The target was a bacterial tape measure protein, with the sequence: AYLGFQALRTGIEATDNYTNQNSRLALINDGLQTQAELQNKIYQAAQRSRGAYGETVSSVAKLGLLAKDAFSSNNETIAFAELMNKSFKISGASISESTNGMYQLTQAMAAGRLQGDEFRSVMENAPMLAQAIAKYTGKSMGELRKMSSEGEITANIIKNSLFSMADDINKKFATMPMTFETAWTRIKNQTVATF

The starting nanobody, numbered sequentially along its chain, was: QVQLQESGGGLVQAGGSLRLSCAASGRTFDIYAMGWFRQAPGKEREFVATIIRFGGITYYTDSVKGRFTISRDNAKNTVYLQMNSLKPDDTAVYYCAARGFLLGPVDDPESYNYWGQGTQVTVSS

Predicted structure:
């Protein structure tokens, strides 16, 4: 009875979140797939990155609405979100740290550049992205700080840096053990999709 | 969606050079990487080289490193494979391939969504 009550409550909350998040996706659908296909692409990206479906939808929707000019398609936006989710997990970020890091990154992408507190947050909470930017630009960390203050770390540099390291990110992520938390997240994702 | 057209194949003597071209058309904004695979008679299709759209990152199979160079002309959505110091073992049908943002292994044919029809390269002894 207690386990049944917890499962029922989780199902109700997941269903409400699923409906709300899927309505947001309609606003950013680029027309290259149906709504159901878009939802499935994001579900699969969440499962591959051991991330929560709702969080992944929220990130994709925010990027698609607020940083529209940074991405050429929903496919690119989803891949960016997937790689960032993997990067946070590779770095050992807590759920709180990765949620904050993704929020700050979304704001930077929307602003078209990475500056100020957003720059510091990324350097502290997303060291793989920081390293990717350094490698892509050929700059030291001190030089990156100067570039940031001058508004020269553009959304395109951030995106291109991350994608240039996609193979490395995926290889490292594949070697990571599945934790109970990530396994539970995948089960919750599957339950949401069933509803 | 994406169409790929190869050119530049032919017959060449061992030690010679050949340059393959692959032009992409259609929804080229969805391309993450373009590259080349080859298939000799009776053998499985094997990875040769690929170039990532982002950062000019390139990958080569070991047997062609130092002899083959892959490059990209951004303005023409065209990828080139410069093949130098060709050996009879390089004889194969060369296929251009392109992949989208499902970011699987670079050397796995199943990571590539779009394929050309192939161009024959024959290296005589």
């Amino acid at each position: 009875a207690y386990l049944g009550f917890q499962a029922l409550r989780t199902g109700i909350e997941a269903t409400d979140n699923y409906t709300n998040q899927n309505s947001r996706l309609a606003l950013i659908n680029d027309g290259l797939q149906t709504q159901a296909e878009l939802q499935n692409k994001i579900y699969q990206a969440a499962q591959r990155s051991r991330g929560a479906y709702g969080e992944t939808v929220s990130s994709v929707a925010k990027l698609g609405l607020l940083a529209k000019d940074a991405f050429s398609s929903n496919n690119e936006t989803i891949a960016f979100a997937e790689l960032m989710n993997k990067s946070f997990k590779i770095s050992g970020a807590s759920i709180s740290e990765s949620t904050n890091g993704m929020y700050q990154l979304t704001q930077a992408m929307a602003a078209g550049r990475l500056q100020g507190d957003e720059f510091r947050s990324v350097m502290e909470n997303a060291p793989m992205l920081a390293q990717a930017i350094a490698k892509y630009t050929g700059k030291s960390m001190g030089e990156l700080r100067k570039m940031s203050s001058e508004g020269e770390i553009t959304a395109n540099i951030i995106k291109n840096s991350l994608f240039s390291m996609a193979d490395d990110i995926n290889k490292k992520f594949a070697t990571m053990p599945m934790t109970f938390e990530t396994a539970w997240t995948r089960i919750k994702n599957q339950t949401v999709a069933t509803f | 969606q994406v169409q790929l057209q190869e050119s530049g194949g032919g017959l060449v003597q061992a030690g010679g050079s050949l340059r393959l071209s692959c032009a992409a058309s259609g929804r080229t904004f969805d391309i993450y990487a373009m590259g080349w695979f080859r298939q000799a008679p009776g053998k499985e299709r094997e990875f040769v080289a690929t170039i990532i759209r982002f950062g000019g990152i390139t990958y080569y199979t070991d047997s062609v490193k130092g002899r083959f160079t892959i490059s990209r002309d951004n303005a023409k959505n065209t990828v080139y494979l410069q093949m130098n110091s060709l050996k009879p073992d390089d004889t194969a049908v060369y296929y251009c391939a392109a992949r989208g943002f499902l970011l699987g292994p670079v050397d796995d044919p199943e990571s590539y969504n779009y394929w050309g029809q192939g161009t024959q390269v024959t290296v005589s002894s």

All structures and effects described here were computed, with outcomes judged from interface scores rather than measured in experiments.

## Round 1: Arg53Tyr and Ile57Met

In the nanobody's CDR2, Arg53 formed a salt bridge with target Glu76, and Ile57 grazed target Ser164. Replacing them with tyrosine and methionine was predicted to weaken binding greatly, so the starting sequence remained the working design.

Met57 lay against target Phe163 and Ser164, but Tyr53 found no stable partner. The nanobody shifted: its Tyr32 traded a hydrogen bond to the Phe163 backbone for one to target Asn75, and its Phe29 and Asp30 lost contact with target Ser73. A neutral ring cannot replace a charge pair, which may explain the rearrangement.

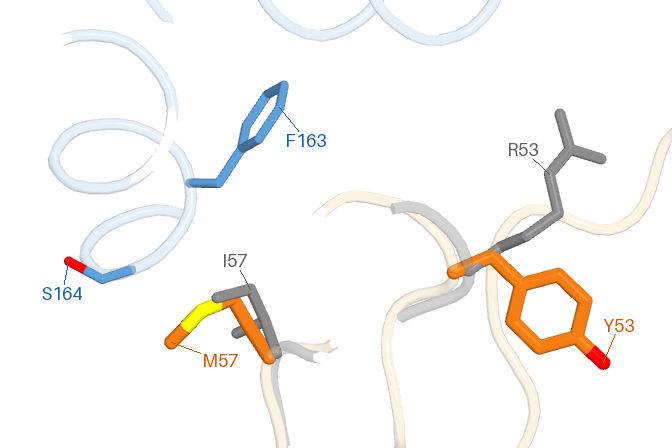
Ile57Met and Arg53Tyr with target Phe163 and Ser164, the old binder laid onto the new pose; old side chains are gray, new ones orange and target residues blue. The close-ups each come from a single predicted structure, whose polar contacts are dashed; the description keeps to bonds found in a majority of the models.

## Round 2: Tyr32Phe and Gly55Arg

Tyr32 in CDR1 rested on target Phe163 and hydrogen-bonded to its backbone, while Gly55 in CDR2 only brushed target Tyr136. The double mutant was far inferior by the score and was discarded.

It could not be placed reliably on the target. Phenylalanine keeps the ring but lacks the hydroxyl needed for the hydrogen bond, and arginine adds bulk where there had been no side chain. Either could have been responsible.

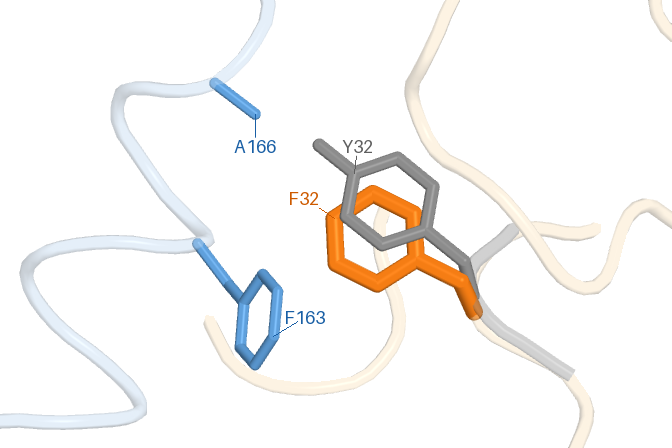
Tyr32Phe beside target Phe163 and Ala166, overlaid on the earlier pose.

## Round 3: Phe29Tyr and Phe101Leu

Phe29 in CDR1 leaned on the target loop residues Leu32 and Ser73. Phe101 in CDR3 nestled among the target's helical residues Asn75, Glu76, Ala79 and Phe163. Together, the mutations were expected to reduce affinity sharply, and neither was kept.

No dependable binding mode emerged. Leucine, though hydrophobic, may have been unable to cover the same surface as a flat ring, and the added hydroxyl at position 29 may also have interfered.

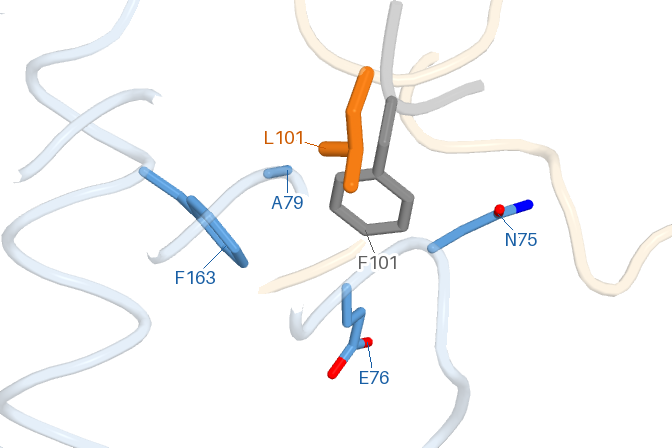
Phe101Leu among target Asn75, Glu76, Ala79 and Phe163.

## Round 4: Asp30Leu and Phe101Thr

Asp30 in CDR1 hydrogen-bonded to target Ser73 and Asn75, adjoining the patch covered by the nanobody's Phe101. With both replaced, the modelled interaction became much weaker, leaving the working design unchanged.

The variant's position was uncertain. A leucine side chain cannot accept hydrogen bonds and threonine is much smaller than phenylalanine, so the pair probably sacrificed both polar and nonpolar contacts.

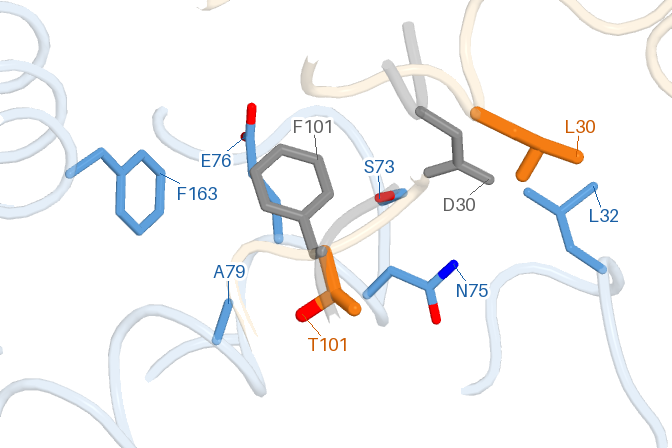
Phe101Thr and Asp30Leu with target Leu32, Ser73, Asn75, Glu76, Ala79 and Phe163.

## Round 5: Arg27Tyr and Asp30Glu

Both mutations fell in CDR1, where Arg27 made slight contact with target Leu32 and Asp30 bonded to target Ser73 and Asn75. The pair was predicted to diminish binding severely and was dropped.

Its docking was unresolved. Glutamate preserves the charge but is one methylene longer, which may have misaligned the hydrogen bonds. The effect of Tyr27 could not be separated from this.

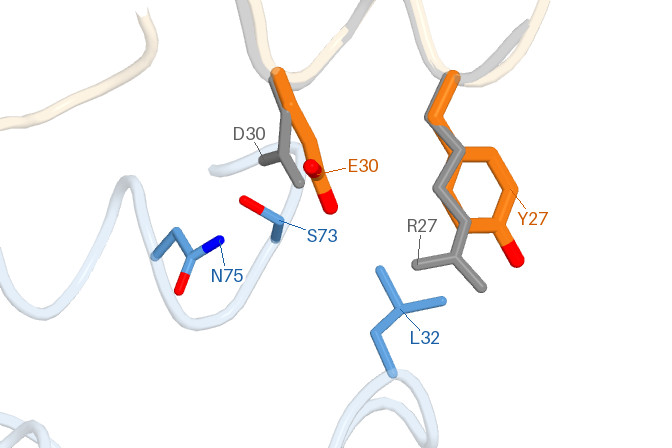
Asp30Glu and Arg27Tyr near target Leu32, Ser73 and Asn75, overlaid on the earlier pose.

## Round 6: Asp30Ser and Phe101Trp

This round shortened the nanobody's Asp30, the partner of target Ser73 and Asn75, and enlarged its Phe101, which sat between target Ala79 and Phe163. By the score, the result was greatly inferior, and the working design stood.

No trustworthy complex was obtained. Serine may have been too short to reach both partners, while tryptophan may have crowded the space between the helices.

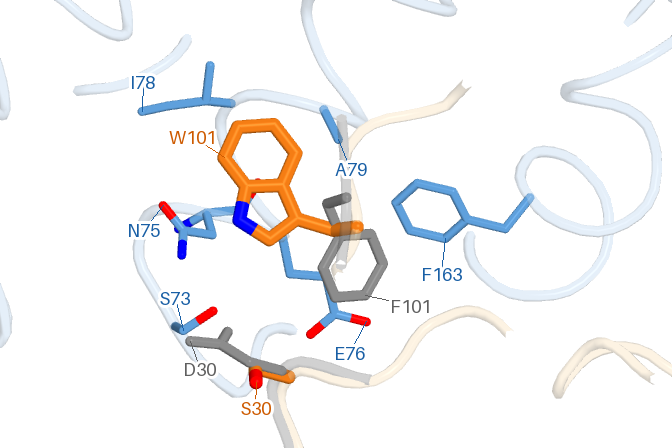
Phe101Trp and Asp30Ser with target Ser73, Asn75, Glu76, Ile78, Ala79 and Phe163, overlaid on the earlier pose.

## Round 7: Arg53Asp and Leu102Ala

The nanobody's Arg53 was paired with target Glu76, and Leu102 in CDR3 skimmed target Arg48. A large reduction in affinity was expected from these mutations, so they were set aside.

The variant had no well-defined placement. Aspartate would face Glu76 with a like charge, plausibly turning attraction into repulsion. Both substitutions at position 53 had removed the positive charge, although each came with a second mutation.

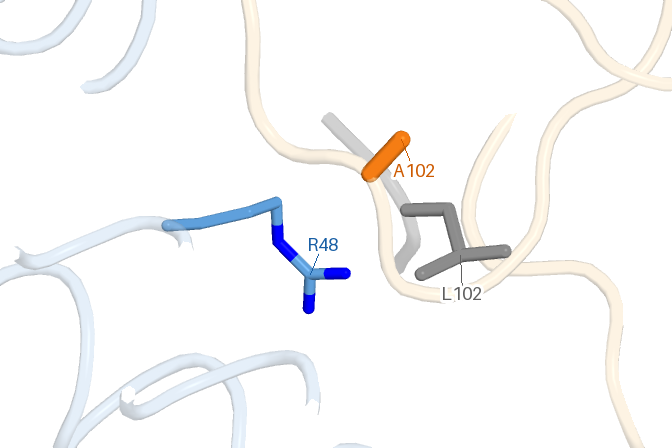
Leu102Ala near target Arg48.

## Round 8: Tyr32Met and Gly55Met

Methionine replaced both the nanobody's Tyr32, which met target Phe163 through its ring and a hydrogen bond, and its Gly55, at the edge of target Tyr136. The modelled interaction weakened drastically, and the variant was rejected.

Its orientation remained doubtful. Methionine offers neither a ring nor a hydroxyl at position 32. Losing Gly55 may also have strained CDR2, since glycine permits backbone angles that other residues resist.

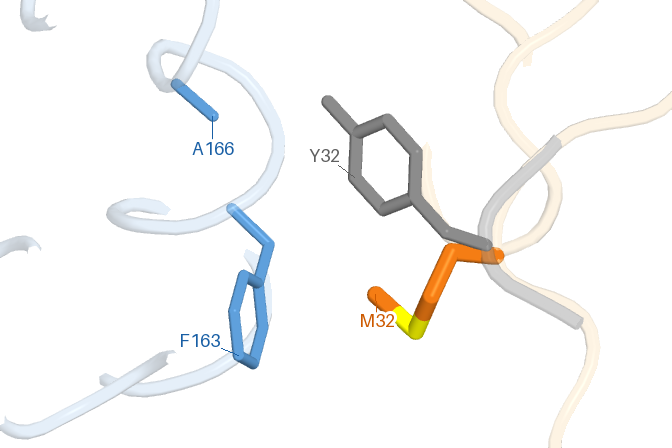
Tyr32Met beside target Phe163 and Ala166, overlaid on the earlier pose.

## Round 9: Phe29Tyr and Asp107Ser

The nanobody's Phe29 touched target Leu32 and Ser73, whereas Asp107 in CDR3 had no lasting contact with the target. This combination was predicted to weaken binding substantially and was not carried forward.

The model gave no reliable arrangement, and the contacts did not explain why. The hydroxyl may have fitted poorly against the target loop, or Asp107 may have helped to shape CDR3.

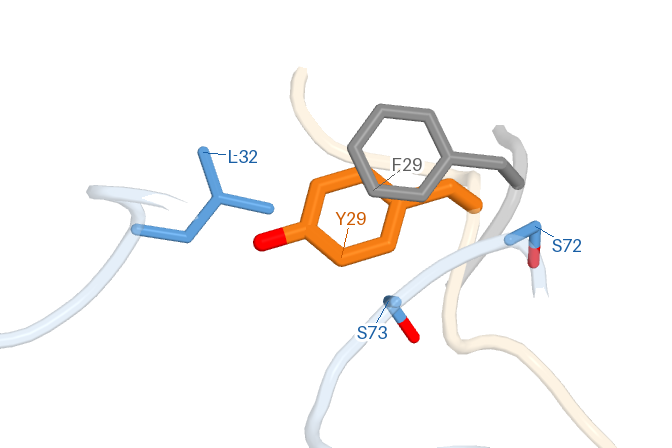
Phe29Tyr against target Leu32, Ser72 and Ser73.

## Round 10: Phe29Thr and Tyr32Gln

Two CDR1 rings gave way to polar side chains: Phe29, next to target Leu32 and Ser73, and Tyr32, anchored on target Phe163. The score placed the variant far below the working design, which was retained.

No convincing fit was found. Glutamine can donate a hydrogen bond but lacks tyrosine's reach and aromatic face, a loss that could have sufficed whatever Thr29 did.

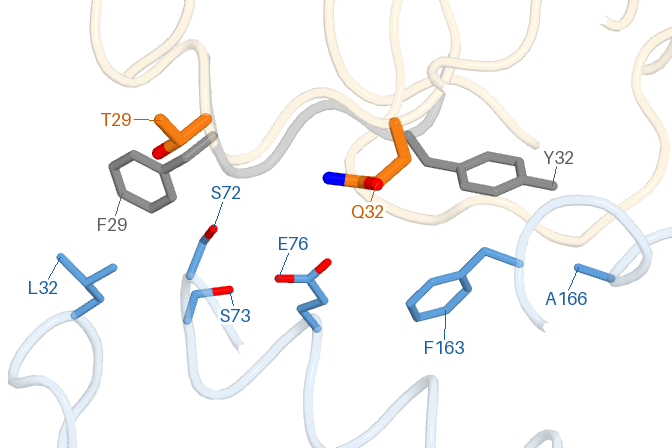
Phe29Thr and Tyr32Gln with target Leu32, Ser72, Ser73, Glu76, Phe163 and Ala166, overlaid on the earlier pose.

## Round 11: Tyr32Phe and Phe54Ile

Phe54 in CDR2 lay against target Asn160 and Phe163, and the nanobody's Tyr32 also engaged Phe163. Mutating both was expected to reduce affinity markedly, and the pair was abandoned.

The complex could not be modelled with confidence. The missing hydroxyl and the exchange of a flat ring for branched isoleucine probably loosened the hold on Phe163 from two sides.

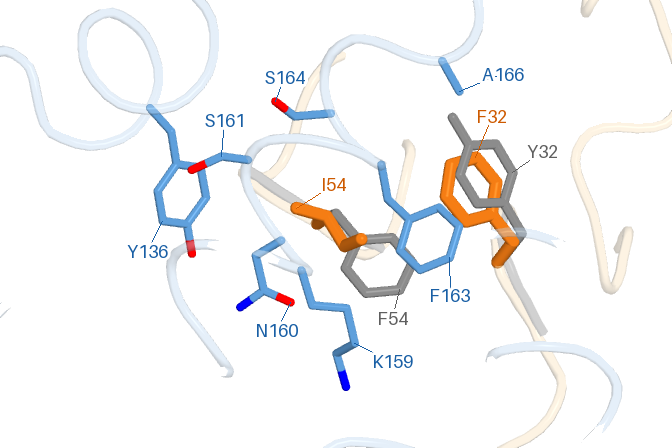
Phe54Ile and Tyr32Phe with target Tyr136, Asn160, Phe163, Ser164 and their neighbors, overlaid on the earlier pose.

## Round 12: Asp30Ser and Phe54Leu

These mutations altered the nanobody's Asp30, bonded to target Ser73 and Asn75, and its Phe54, resting on target Asn160 and Phe163. Predicted binding diminished steeply, so the working design stayed as it was.

The variant settled into no clear position. Leucine may have been a poor substitute for ring-to-ring contact, but Asp30Ser had also been present in round 6 and could account for the loss.

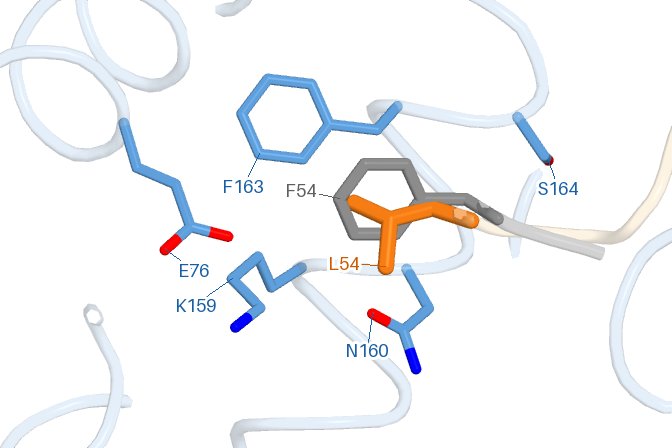
Phe54Leu near target Glu76, Lys159, Asn160, Phe163 and Ser164, overlaid on the earlier pose.

## Round 13: Phe29Tyr and Phe101Ser

The nanobody's Phe29, beside target Leu32 and Ser73, gained a hydroxyl, while its Phe101 lost the ring that contacted target Asn75, Glu76, Ala79 and Phe163. The modelled interaction grew far weaker, and both mutations were discarded.

Placement was again unreliable. Serine would leave most of the Phe101 site empty, a plausible cause, though Phe29Tyr had now accompanied a large loss with three different partners.

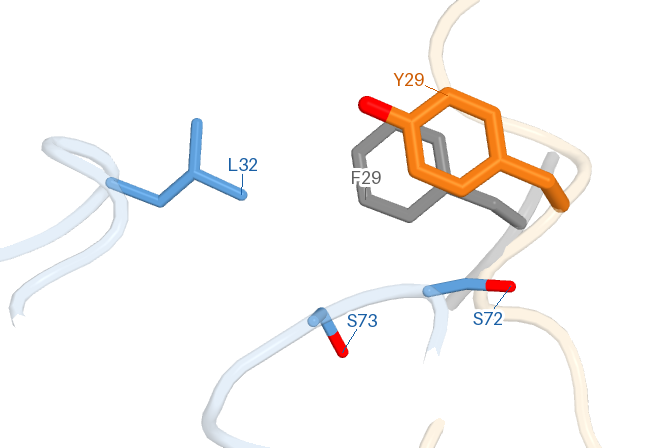
Phe29Tyr near target Leu32, Ser72 and Ser73, overlaid on the earlier pose.

## Round 14: Phe54Trp and Leu103Lys

The nanobody's Phe54 covered target Asn160 and Phe163, and Leu103 in CDR3 lightly touched target Asn170. This variant proved far inferior by the score and was not adopted.

It yielded no credible docking. Tryptophan may have been too large for the site, or lysine may have brought a charge into a part of CDR3 better suited to a hydrophobic residue.

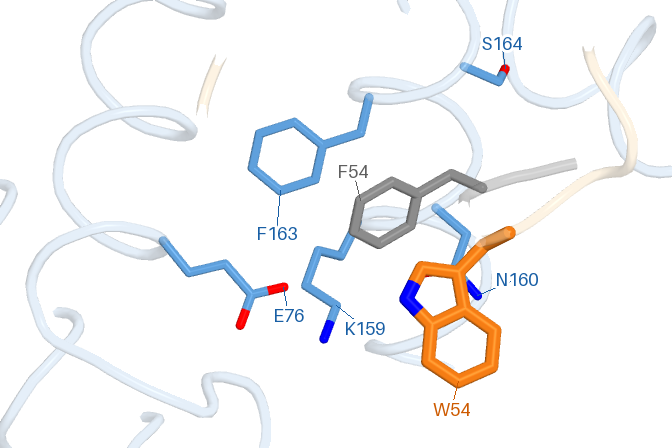
Phe54Trp near target Glu76, Lys159, Asn160, Phe163 and Ser164, overlaid on the earlier pose.

## Round 15: Phe29Ser and Ser111Asn

The nanobody's Phe29 rested against target Leu32 and Ser73, while Ser111 in CDR3 had no persistent target contact. The two mutations were predicted to strengthen binding, and the variant became the working design.

Ser29 only grazed target Ser72 and Ser73, and Asn111 made no stable contact, so the contacts did not explain the gain. A small polar residue may have suited the serine-bearing target loop, but neither mutation was tested alone. The ring at position 29 was evidently dispensable, suggesting that the loss in round 10 owed more to Tyr32Gln.

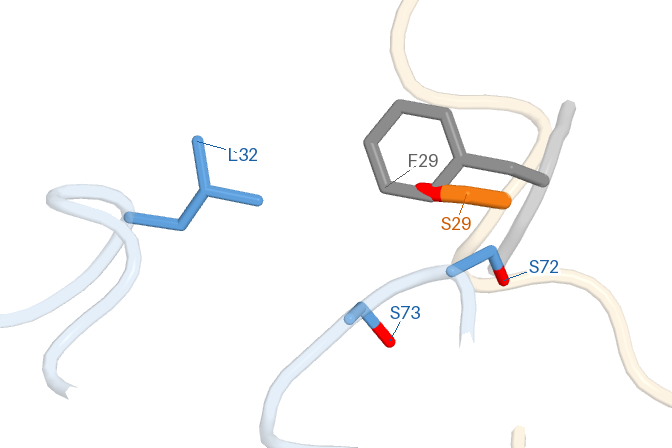
Phe29Ser beside target Leu32, Ser72 and Ser73.

## Round 16: Tyr32Ala and Phe54Gly

In the new working design, Tyr32 contacted target Phe163 and Ala166 and still bonded to the Phe163 backbone, while Phe54 met target Asn160 and Phe163. Truncating both was expected to reduce affinity greatly, so the round 15 design was kept.

No reliable complex was predicted. Removing these rings probably dismantled much of the aromatic cluster around Phe163.

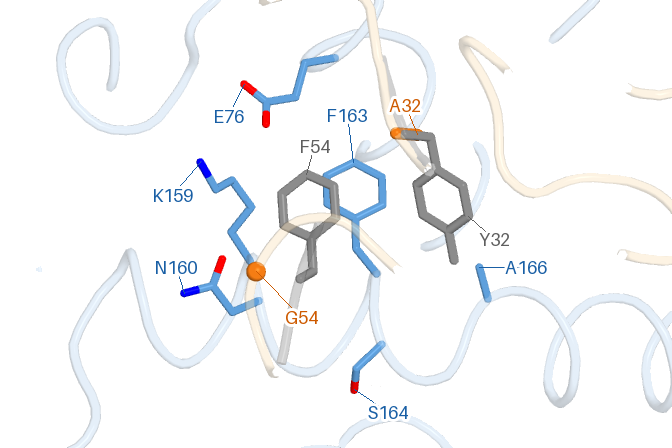
Phe54Gly and Tyr32Ala with target Glu76, Lys159, Asn160, Phe163, Ser164 and Ala166, overlaid on the earlier pose.

## Round 17: Ile57Arg and Asn113Asp

The nanobody's Ile57 now lay against target Ser164, and Asn113 in CDR3 had no regular partner on the target. This pair was predicted to boost binding and was carried forward.

Arg57 formed a salt bridge with target Asp168 and a hydrogen bond to the Ser164 backbone, despite approaching the like charge of target Lys135. Asp113 made no lasting contact. CDR3 also readjusted: Leu102 left target Ala79, Glu82 and Leu83, Leu103 settled against target Leu83 and Phe163, and Val106 met target Asp167. The new polar bonds, which neither isoleucine nor methionine could supply, were a likely source of the gain, although Asn113Asp may have contributed.

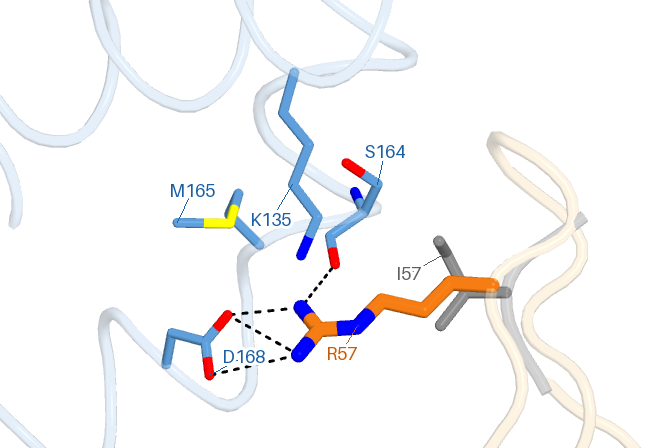
Ile57Arg with target Lys135, Ser164, Met165 and Asp168.

## What the predictions favor

The best design overall carried Phe29Ser, Ile57Arg, Ser111Asn and Asn113Asp. It was far superior to the start by the score, and its interface was predicted with confidence.

Its sequence was: QVQLQESGGGLVQAGGSLRLSCAASGRTSDIYAMGWFRQAPGKEREFVATIIRFGGRTYYTDSVKGRFTISRDNAKNTVYLQMNSLKPDDTAVYYCAARGFLLGPVDDPENYDYWGQGTQVTVSS

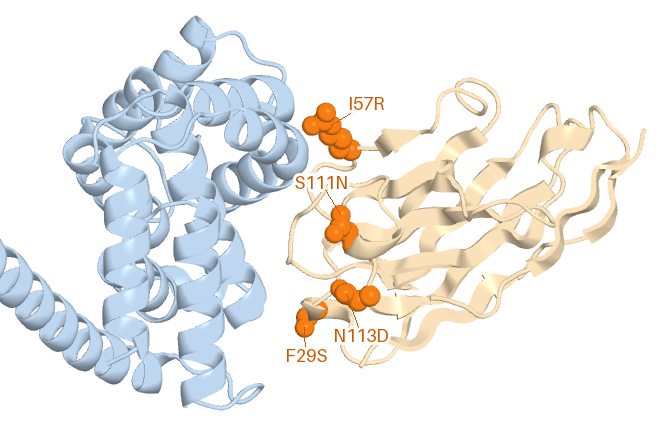
The final complex, with the target pale blue, the binder pale orange and side chains that differ from the start as orange spheres.

The predictions favored an aromatic cluster around target Phe163, formed by the binder's Tyr32, Phe54 and Phe101 and flanked by its Leu103. Tyrosine suited position 32 by also bonding to the target backbone, while phenylalanine suited positions 54 and 101 against the helices. Polar anchors surrounded this core: Asp30 bonded to target Asn75, and Arg53 and Arg57 paired with target Glu76 and Asp168. At the rim, position 29 accommodated a small serine, and the binder's Tyr59 and Val106 rested on target Asp167.

The changes to avoid were resizing the core rings, removing the Tyr32 hydroxyl, replacing Asp30, taking the positive charge from position 53 and putting tyrosine at position 29. Because mutations always came in pairs, each warning remained an inference. Overall, the predictions favored leaving the core intact and refining its edges, particularly with a long, positively charged side chain that could reach target Asp168.